# Reading the interface between a minibinder and SlyX

The binder covered a long helical face of SlyX, a protein from Alphaproteobacteria. A stripe rich in leucine, isoleucine and valine ran along this face, bordered by polar and charged side chains. The binder, a 78-residue miniprotein, laid two helices against it.

Target sequence: MSKKVENVDNSMSPRLAETETKISYLMKDIDDLSEIVTKQGRELEKLTKQVSFLMQKENERDDLSGIVLGDKPPHW

Starting binder sequence: MSPSERIHATKMRLIREGKETFQEIDNLFAQLAAAAGSSSRIDRRILRRLIRALMRYMRINDLMAQQIVIFIEINKSL

A model of the two together, with the target as the first chain:
């Protein structure tokens, strides 16, 4: 019995399954990119510090005429 | 191309570009080390390329974060 599902609502069940499948794929895409973004964020933090150190080291060595960092000690 | 196919293609492109850019950064660090050899002097041309590659990596990461927001908004509309 129980056949509300046999009317227009019955056509909703296949569409619900399709929608649930699409949601599942989207959630996996979100998870995949979130994991990558998190990993890349950690890499970026490390890389930015390394590059900033190299830039400061080069500026201290040669730059008394360009963008000047002043006479700050390299250990500050 | 369907919306779903475009979204997937964008995701795959950003992932590929991120991998390529990280490899470029890794190679540039190796080139800095090789150029230093018996000297402590940093090759400024390689450093500039490294800075540009790092900025591109940051932009790719930002675009991936924006893509995540797009996926979430689409998911909410389903």
């Amino acid at each position: 019995m129980s056949k509300k599902v046999e009317n227009v609502d019955n056509s909703m069940s296949p569409r619900l399954a399709e929608t649930e499948t699409k949601i599942s794929y989207l959630m996996k895409d979100i998870d995949d990119l979130s994991e990558i973004v998190t990993k890349q964020g950690r890499e970026l933090e490390k890389l930015t510090k390394q590059v900033s150190f190299l830039m400061q080291k080069e500026n201290e060595r040669d730059d008394l005429s360009g963008i000047v960092l002043g006479d700050k000690p390299p250990h500050w | 191309m369907s919306p779903s196919e475009r979204i997937h293609a964008t995701k795959m492109r950003l992932i590929r570009e991120g991998k390529e850019t990280f490899q470029e950064i890794d190679n540039l660090f190796a080139q800095l080390a090789a150029a230093a050899g018996s000297s402590s002097r940093i090759d400024r041309r390689i450093l500039r390329r490294l800075i540009r590659a790092l900025m591109r990596y940051m932009r790719i990461n930002d675009l991936m974060a924006q893509q995540i927001v797009i996926f979430i908004e689409i998911n909410k509309s389903l």

All structures and outcomes described here came from computation, and none was measured in an experiment. Each variant carried one edit to the template, meaning the best design up to that point, and was compared with that template.

## The hydrophobic middle and its charged flanks

The first edit was Leu54→Ala, in the binder's second helix, where the leucine had rested against the target's Leu47 and Val51. Computed against the template, the edit was negative for binding. The alanine only grazed the target's Leu44 and Leu47, and nearby contacts rearranged, with the binder's Arg44 losing its salt bridge to target Glu58. A methyl group probably could not fill the space that leucine had occupied on the stripe, and the starting design remained the template.

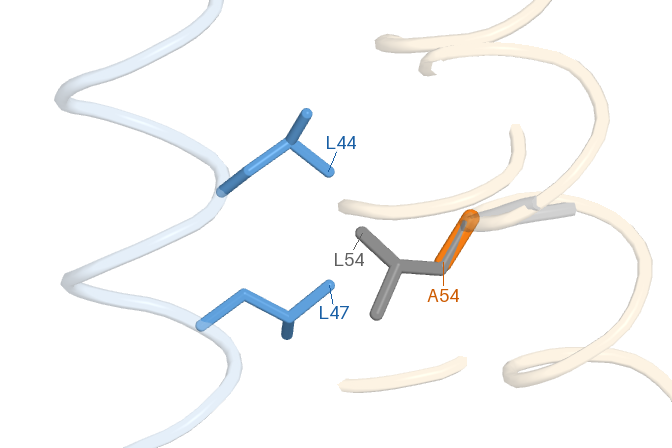
Binder edit Leu54→Ala, with the old binder laid onto the new pose, showing the old side chain in gray, the new one in orange and target Leu44 and Leu47 in blue. Only one of the repeated predictions is pictured each time, with dashes for its possible hydrogen bonds; only those that persist from model to model count as bonds in the text.

Asp43→Arg reversed a charge near the start of the second helix, where the aspartate had made no steady contact with SlyX. Predicted binding was stronger than the template's. The arginine lay against target Glu58 and Arg61 and formed a salt bridge with the glutamate, while the binder's Phe29 and Leu32 gained contact with target Leu54. The long cationic side chain seemed to gain more from reaching Glu58 than it lost by approaching the like charge of Arg61. This variant became the template.

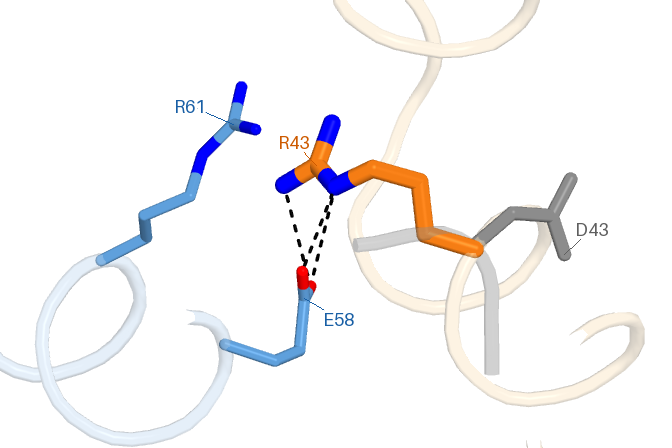
Binder edit Asp43→Arg beside target Glu58 and Arg61, with the old binder laid onto the new pose.

In the first helix, Lys11→Arg replaced a lysine that touched target Asp29 and Leu33 and formed salt bridges with Asp29 and Asp32. The edit was predicted to make a far looser binder than the template. Arginine kept the bridge to Asp29 and the contact with Leu33 but lost the bridge to Asp32, and the binder's Phe71, Ile74 and Leu78 each gave up some packing. Since the charge was unchanged, the broad, flat guanidinium group may have fitted this acidic site less well than lysine's compact tip. Lys11 stayed.

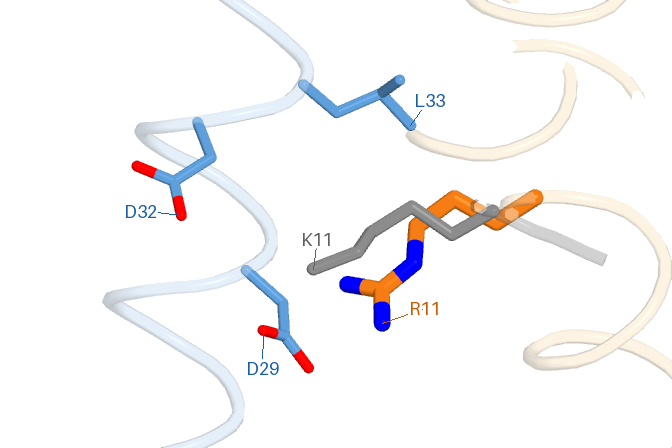
Binder edit Lys11→Arg with target Asp29, Asp32 and Leu33.

One helical turn along, Ile15→Tyr altered a residue that nestled against target Leu33 and Ile36. The modelled binder now bound the target far less readily, and the edit was dropped. The variant could not be placed reliably on SlyX, so there were no new contacts to interpret. One possibility is that the aromatic ring was too large for the space.

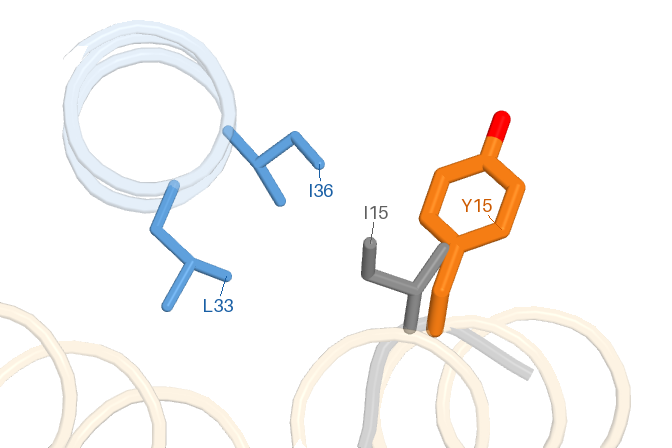
Binder edit Ile15→Tyr near target Leu33 and Ile36, with the variant laid onto the template's pose.

Leu50→Tyr changed a second-helix leucine that sat against target Val51. For this variant, the computed strength of binding shrank sharply, and the template kept its leucine. Again no trustworthy arrangement of the complex emerged. A rigid ring with a polar hydroxyl might have crowded the aliphatic stripe, but no contacts were available to confirm that.

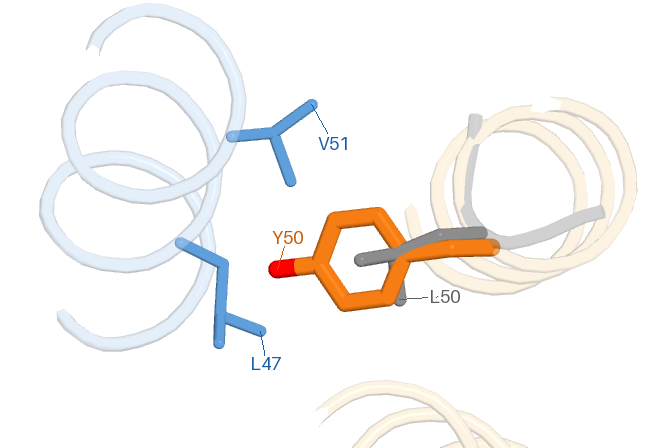
Binder edit Leu50→Tyr near target Leu47 and Val51, with the variant laid onto the template's pose.

## The two ends of the second helix

Near the binder's C terminus, Asn75→Ile replaced a polar residue that only brushed target Ile23, Leu26 and Met27. The expected effect on affinity was beneficial. Isoleucine settled against target Leu26, and the binder's Leu78 gained a contact with target Thr19. This patch of SlyX was nonpolar, so a hydrocarbon side chain probably suited it better than an amide, which needs hydrogen-bond partners when buried. The template now carried both Arg43 and Ile75.

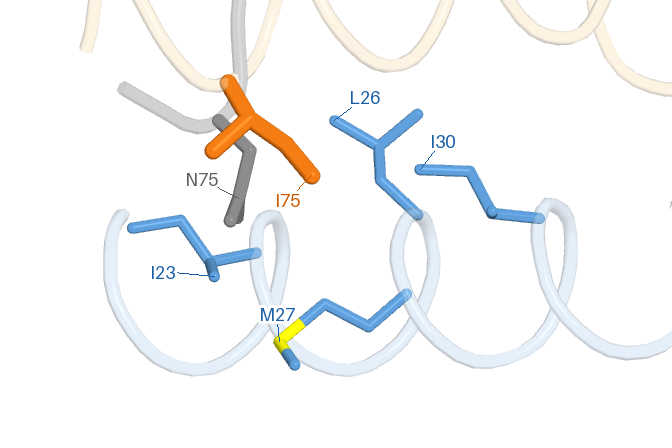
Binder edit Asn75→Ile with target Ile23, Leu26, Met27 and Ile30.

Phe71→Ser, a turn earlier in the same helix, exchanged a ring that spread across target Leu26, Asp29, Ile30 and Leu33. Computed against the template, the edit was about flat for binding, and it was not kept. Serine touched only Ile30, while the binder's Ile7 came into contact with target Leu26. That shift may have offered some compensation, or the ring may have contributed less than its broad footprint suggested.

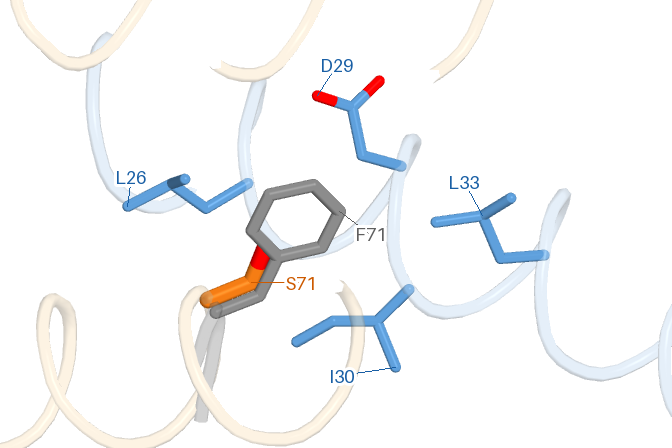
Binder edit Phe71→Ser with target Leu26, Asp29, Ile30 and Leu33.

At the helix's other end, Ser40→Lys replaced a serine that was hydrogen-bonded to target Glu58 and Asp62. Variant and template were roughly equivalent in predicted binding. Lysine lay against Asp62 and formed a salt bridge with it, and the binder's Arg44 gained a bridge to Glu58. One set of polar interactions had apparently been traded for another of similar worth, and Ser40 remained.

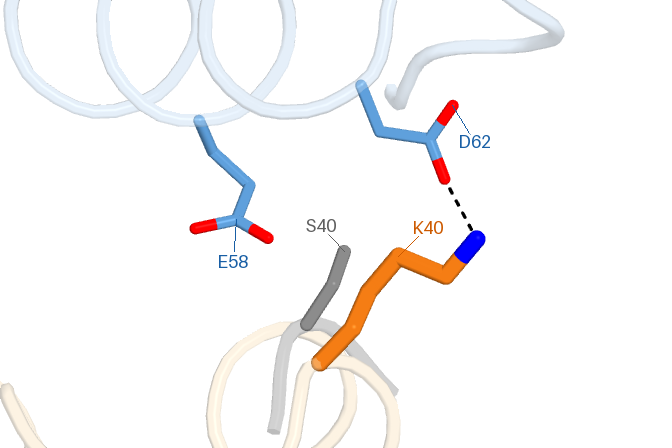
Binder edit Ser40→Lys with target Glu58 and Asp62.

## The polar border of the central stripe

Asn61→Tyr fell midway along the second helix, where the asparagine made a hydrogen bond to target Gln40 and touched Leu44. By prediction, the edit made a looser binder than the template. Tyrosine contacted target Val37, Gln40, Gly41 and Leu44, but the hydrogen bond was gone. The wider coverage probably did not repay the loss of that bond or the cost of accommodating a ring, and Asn61 was retained.

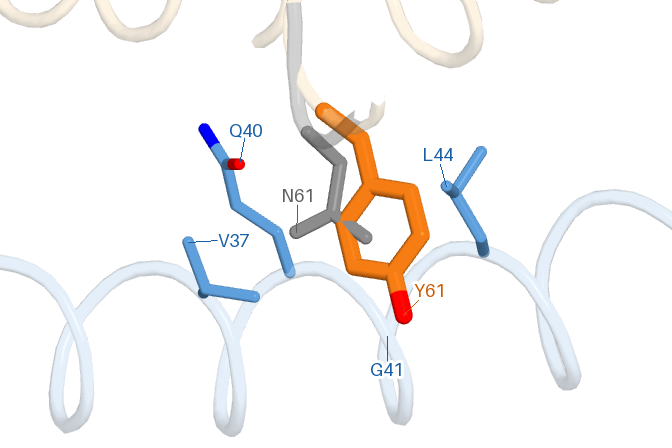
Binder edit Asn61→Tyr with target Val37, Gln40, Gly41 and Leu44.

In the first helix, Phe22→Lys changed a residue that leaned on target Glu43 and Leu47. The modelled binder bound the target much as before, so the template stood. Lysine kept the contact with Leu47 but formed no salt bridge with Glu43. Its methylene chain may have supplied enough nonpolar surface to stand in for the ring.

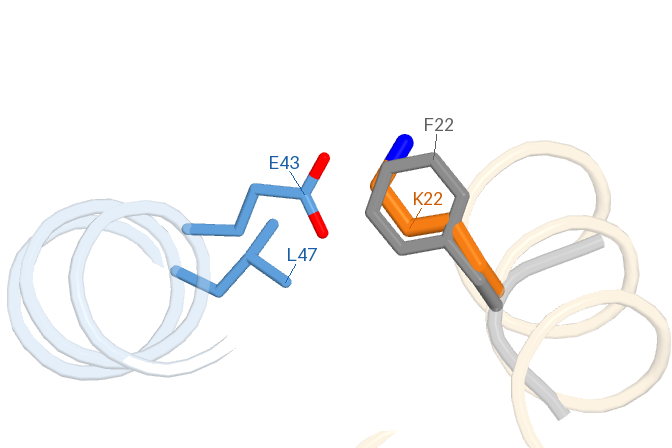
Binder edit Phe22→Lys with target Glu43 and Leu47.

## The target surface from Leu26 to Ile36

Phe71→Thr returned to the binder's ring over target Leu26, Asp29, Ile30 and Leu33. For this variant, the predicted strength of binding persisted at about the template's level. Threonine reached Leu26 and Ile30, and the binder's Ile7 again met target Leu26. As with serine, the result suggested that the position did not need an aromatic group, although nothing was gained by removing it and Phe71 stayed.

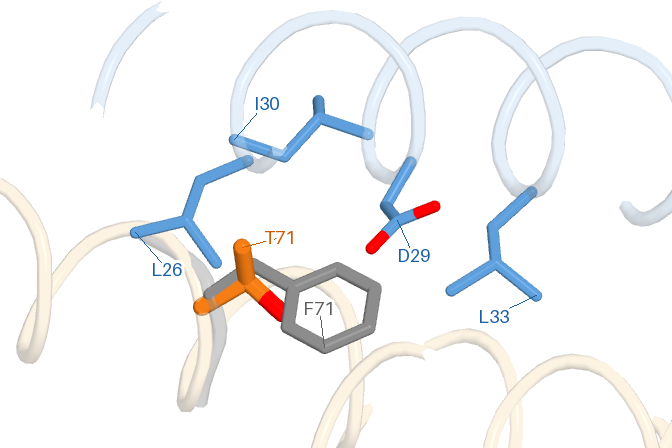
Binder edit Phe71→Thr with target Leu26, Asp29, Ile30 and Leu33.

Ile15→Glu put an acid in place of the binder's isoleucine against target Leu33 and Ile36. The computed effect on affinity was detrimental. Glutamate held on to Ile36 but lost Leu33, and a new hydrogen bond from the binder's His8 to target Asp29 did not rescue the variant. A carboxylate was probably a poor match for these nonpolar neighbours, so the site appeared sensitive to polarity as well as size. The edit was set aside.

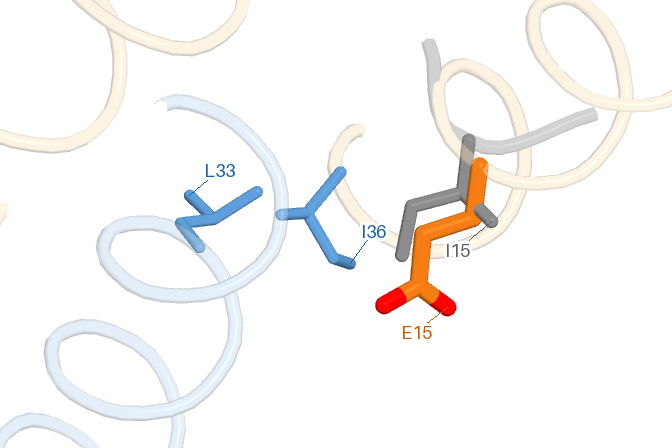
Binder edit Ile15→Glu with target Leu33 and Ile36.

Ile75→Pro changed the second-helix residue that lay against target Leu26. Relative to the template, the edit was computed to be negative for binding. Proline made no lasting contact with SlyX, and the binder's Phe71 lost touch with target Asp29. Like the original asparagine, it seemed unable to pack well on Leu26, and its lack of a backbone amide hydrogen may also have unsettled the helix. Ile75 was kept.

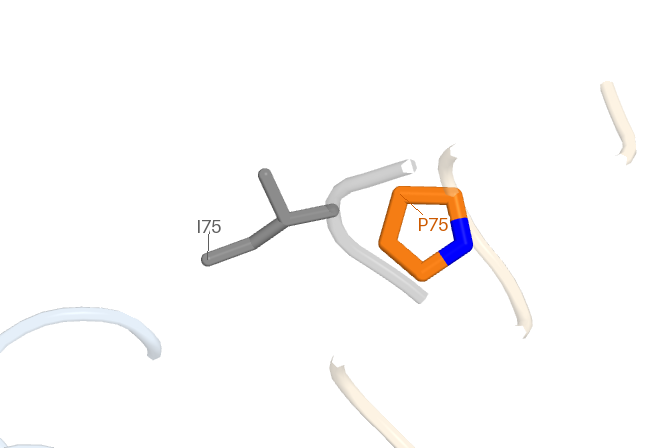
Binder edit Ile75→Pro, with the old binder laid onto the new pose and no target residue close enough to be drawn.

Ile15→Trp was another exchange of the binder residue facing target Leu33 and Ile36. Predicted binding was far weaker than the template's, and isoleucine stayed. The variant's position on SlyX was too uncertain for contacts to be read. Together with tyrosine, it suggested a tight space in which aromatic bulk cost even more than glutamate's charge.

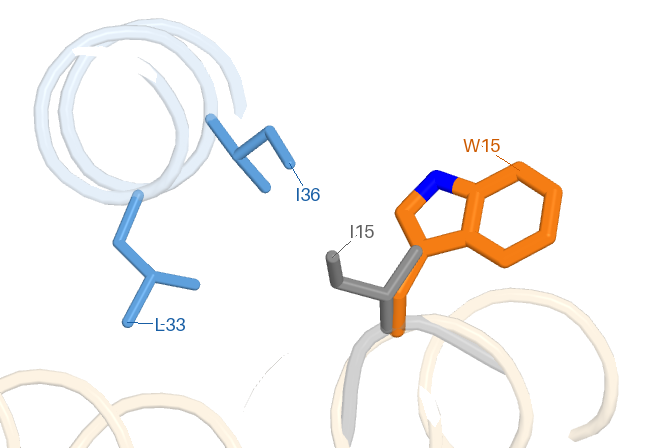
Binder edit Ile15→Trp near target Leu33 and Ile36, with the variant laid onto the template's pose.

Ile72→Lys replaced a second-helix residue in light contact with target Ile30. The edit was expected to leave the binder neither appreciably tighter nor looser, and it was not carried forward. Lysine lay against Ile30, presumably using its hydrocarbon stem while the charged tip stayed in water.

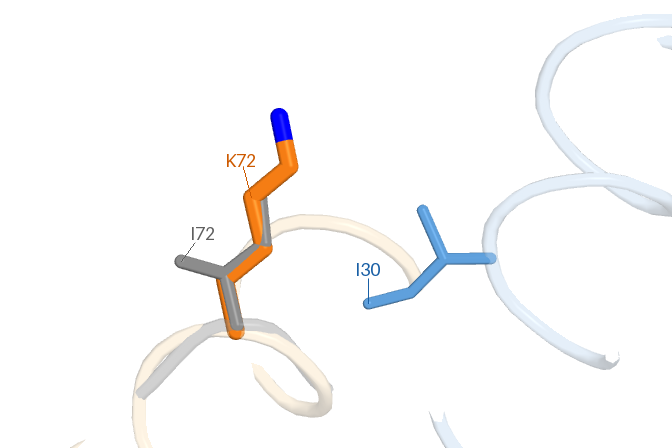
Binder edit Ile72→Lys with target Ile30.

Phe71→Met put a flexible, nonpolar chain where the binder's ring had met target Leu26, Asp29, Ile30 and Leu33. In the model, the binder bound about as readily as before, and the template was unchanged. Methionine kept the contacts with Leu26, Asp29 and Ile30 but not with Leu33. Side chains of quite different size and polarity had now fared alike here, which implied that packing at this position mattered little.

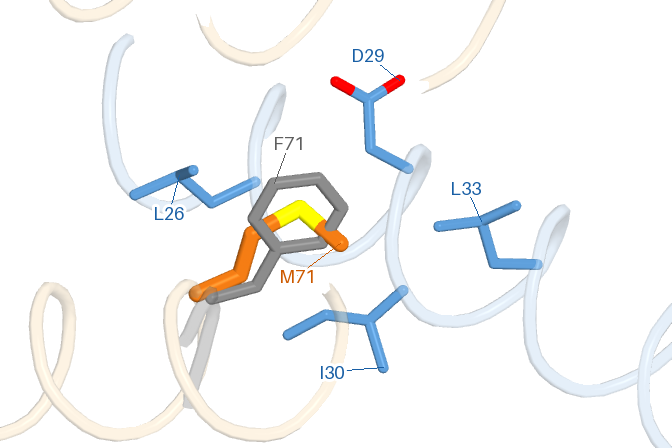
Binder edit Phe71→Met with target Leu26, Asp29, Ile30 and Leu33.

## The interface as a whole

The best design of the series carried Asp43→Arg and Asn75→Ile. Its predicted binding was far better than that of the starting design, and its interface was modelled with confidence.

Final binder sequence: MSPSERIHATKMRLIREGKETFQEIDNLFAQLAAAAGSSSRIRRRILRRLIRALMRYMRINDLMAQQIVIFIEIIKSL

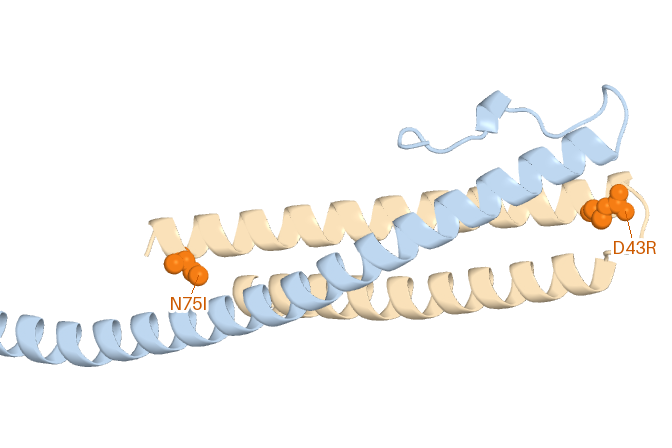
The whole final complex, with the target in pale blue, the binder in pale orange and the binder's changed side chains, Arg43 and Ile75, as orange spheres.

The predictions favored aliphatic side chains of moderate size along the SlyX stripe: the binder's Ile15 against target Leu33 and Ile36, its Leu50 and Leu54 around target Val51, and its Ile75 against target Leu26. The binder's Phe29, Tyr57, Met58, Met64 and Ile68 also lined the stripe, though no variant tested them. Along the polar borders, the predictions favored lysine at binder position 11 for target Asp29 and Asp32, arginine at 43 for target Glu58 and Asp62, and a hydrogen-bonding asparagine at 61 for target Gln40.

Binder positions 22, 40, 71 and 72 accepted the replacements tried with little predicted gain or loss. The models argued most strongly against large aromatic rings at 15, tyrosine at 50 and arginine at 11. They also disfavored an acid at 15, alanine at 54, tyrosine at 61 and proline at 75.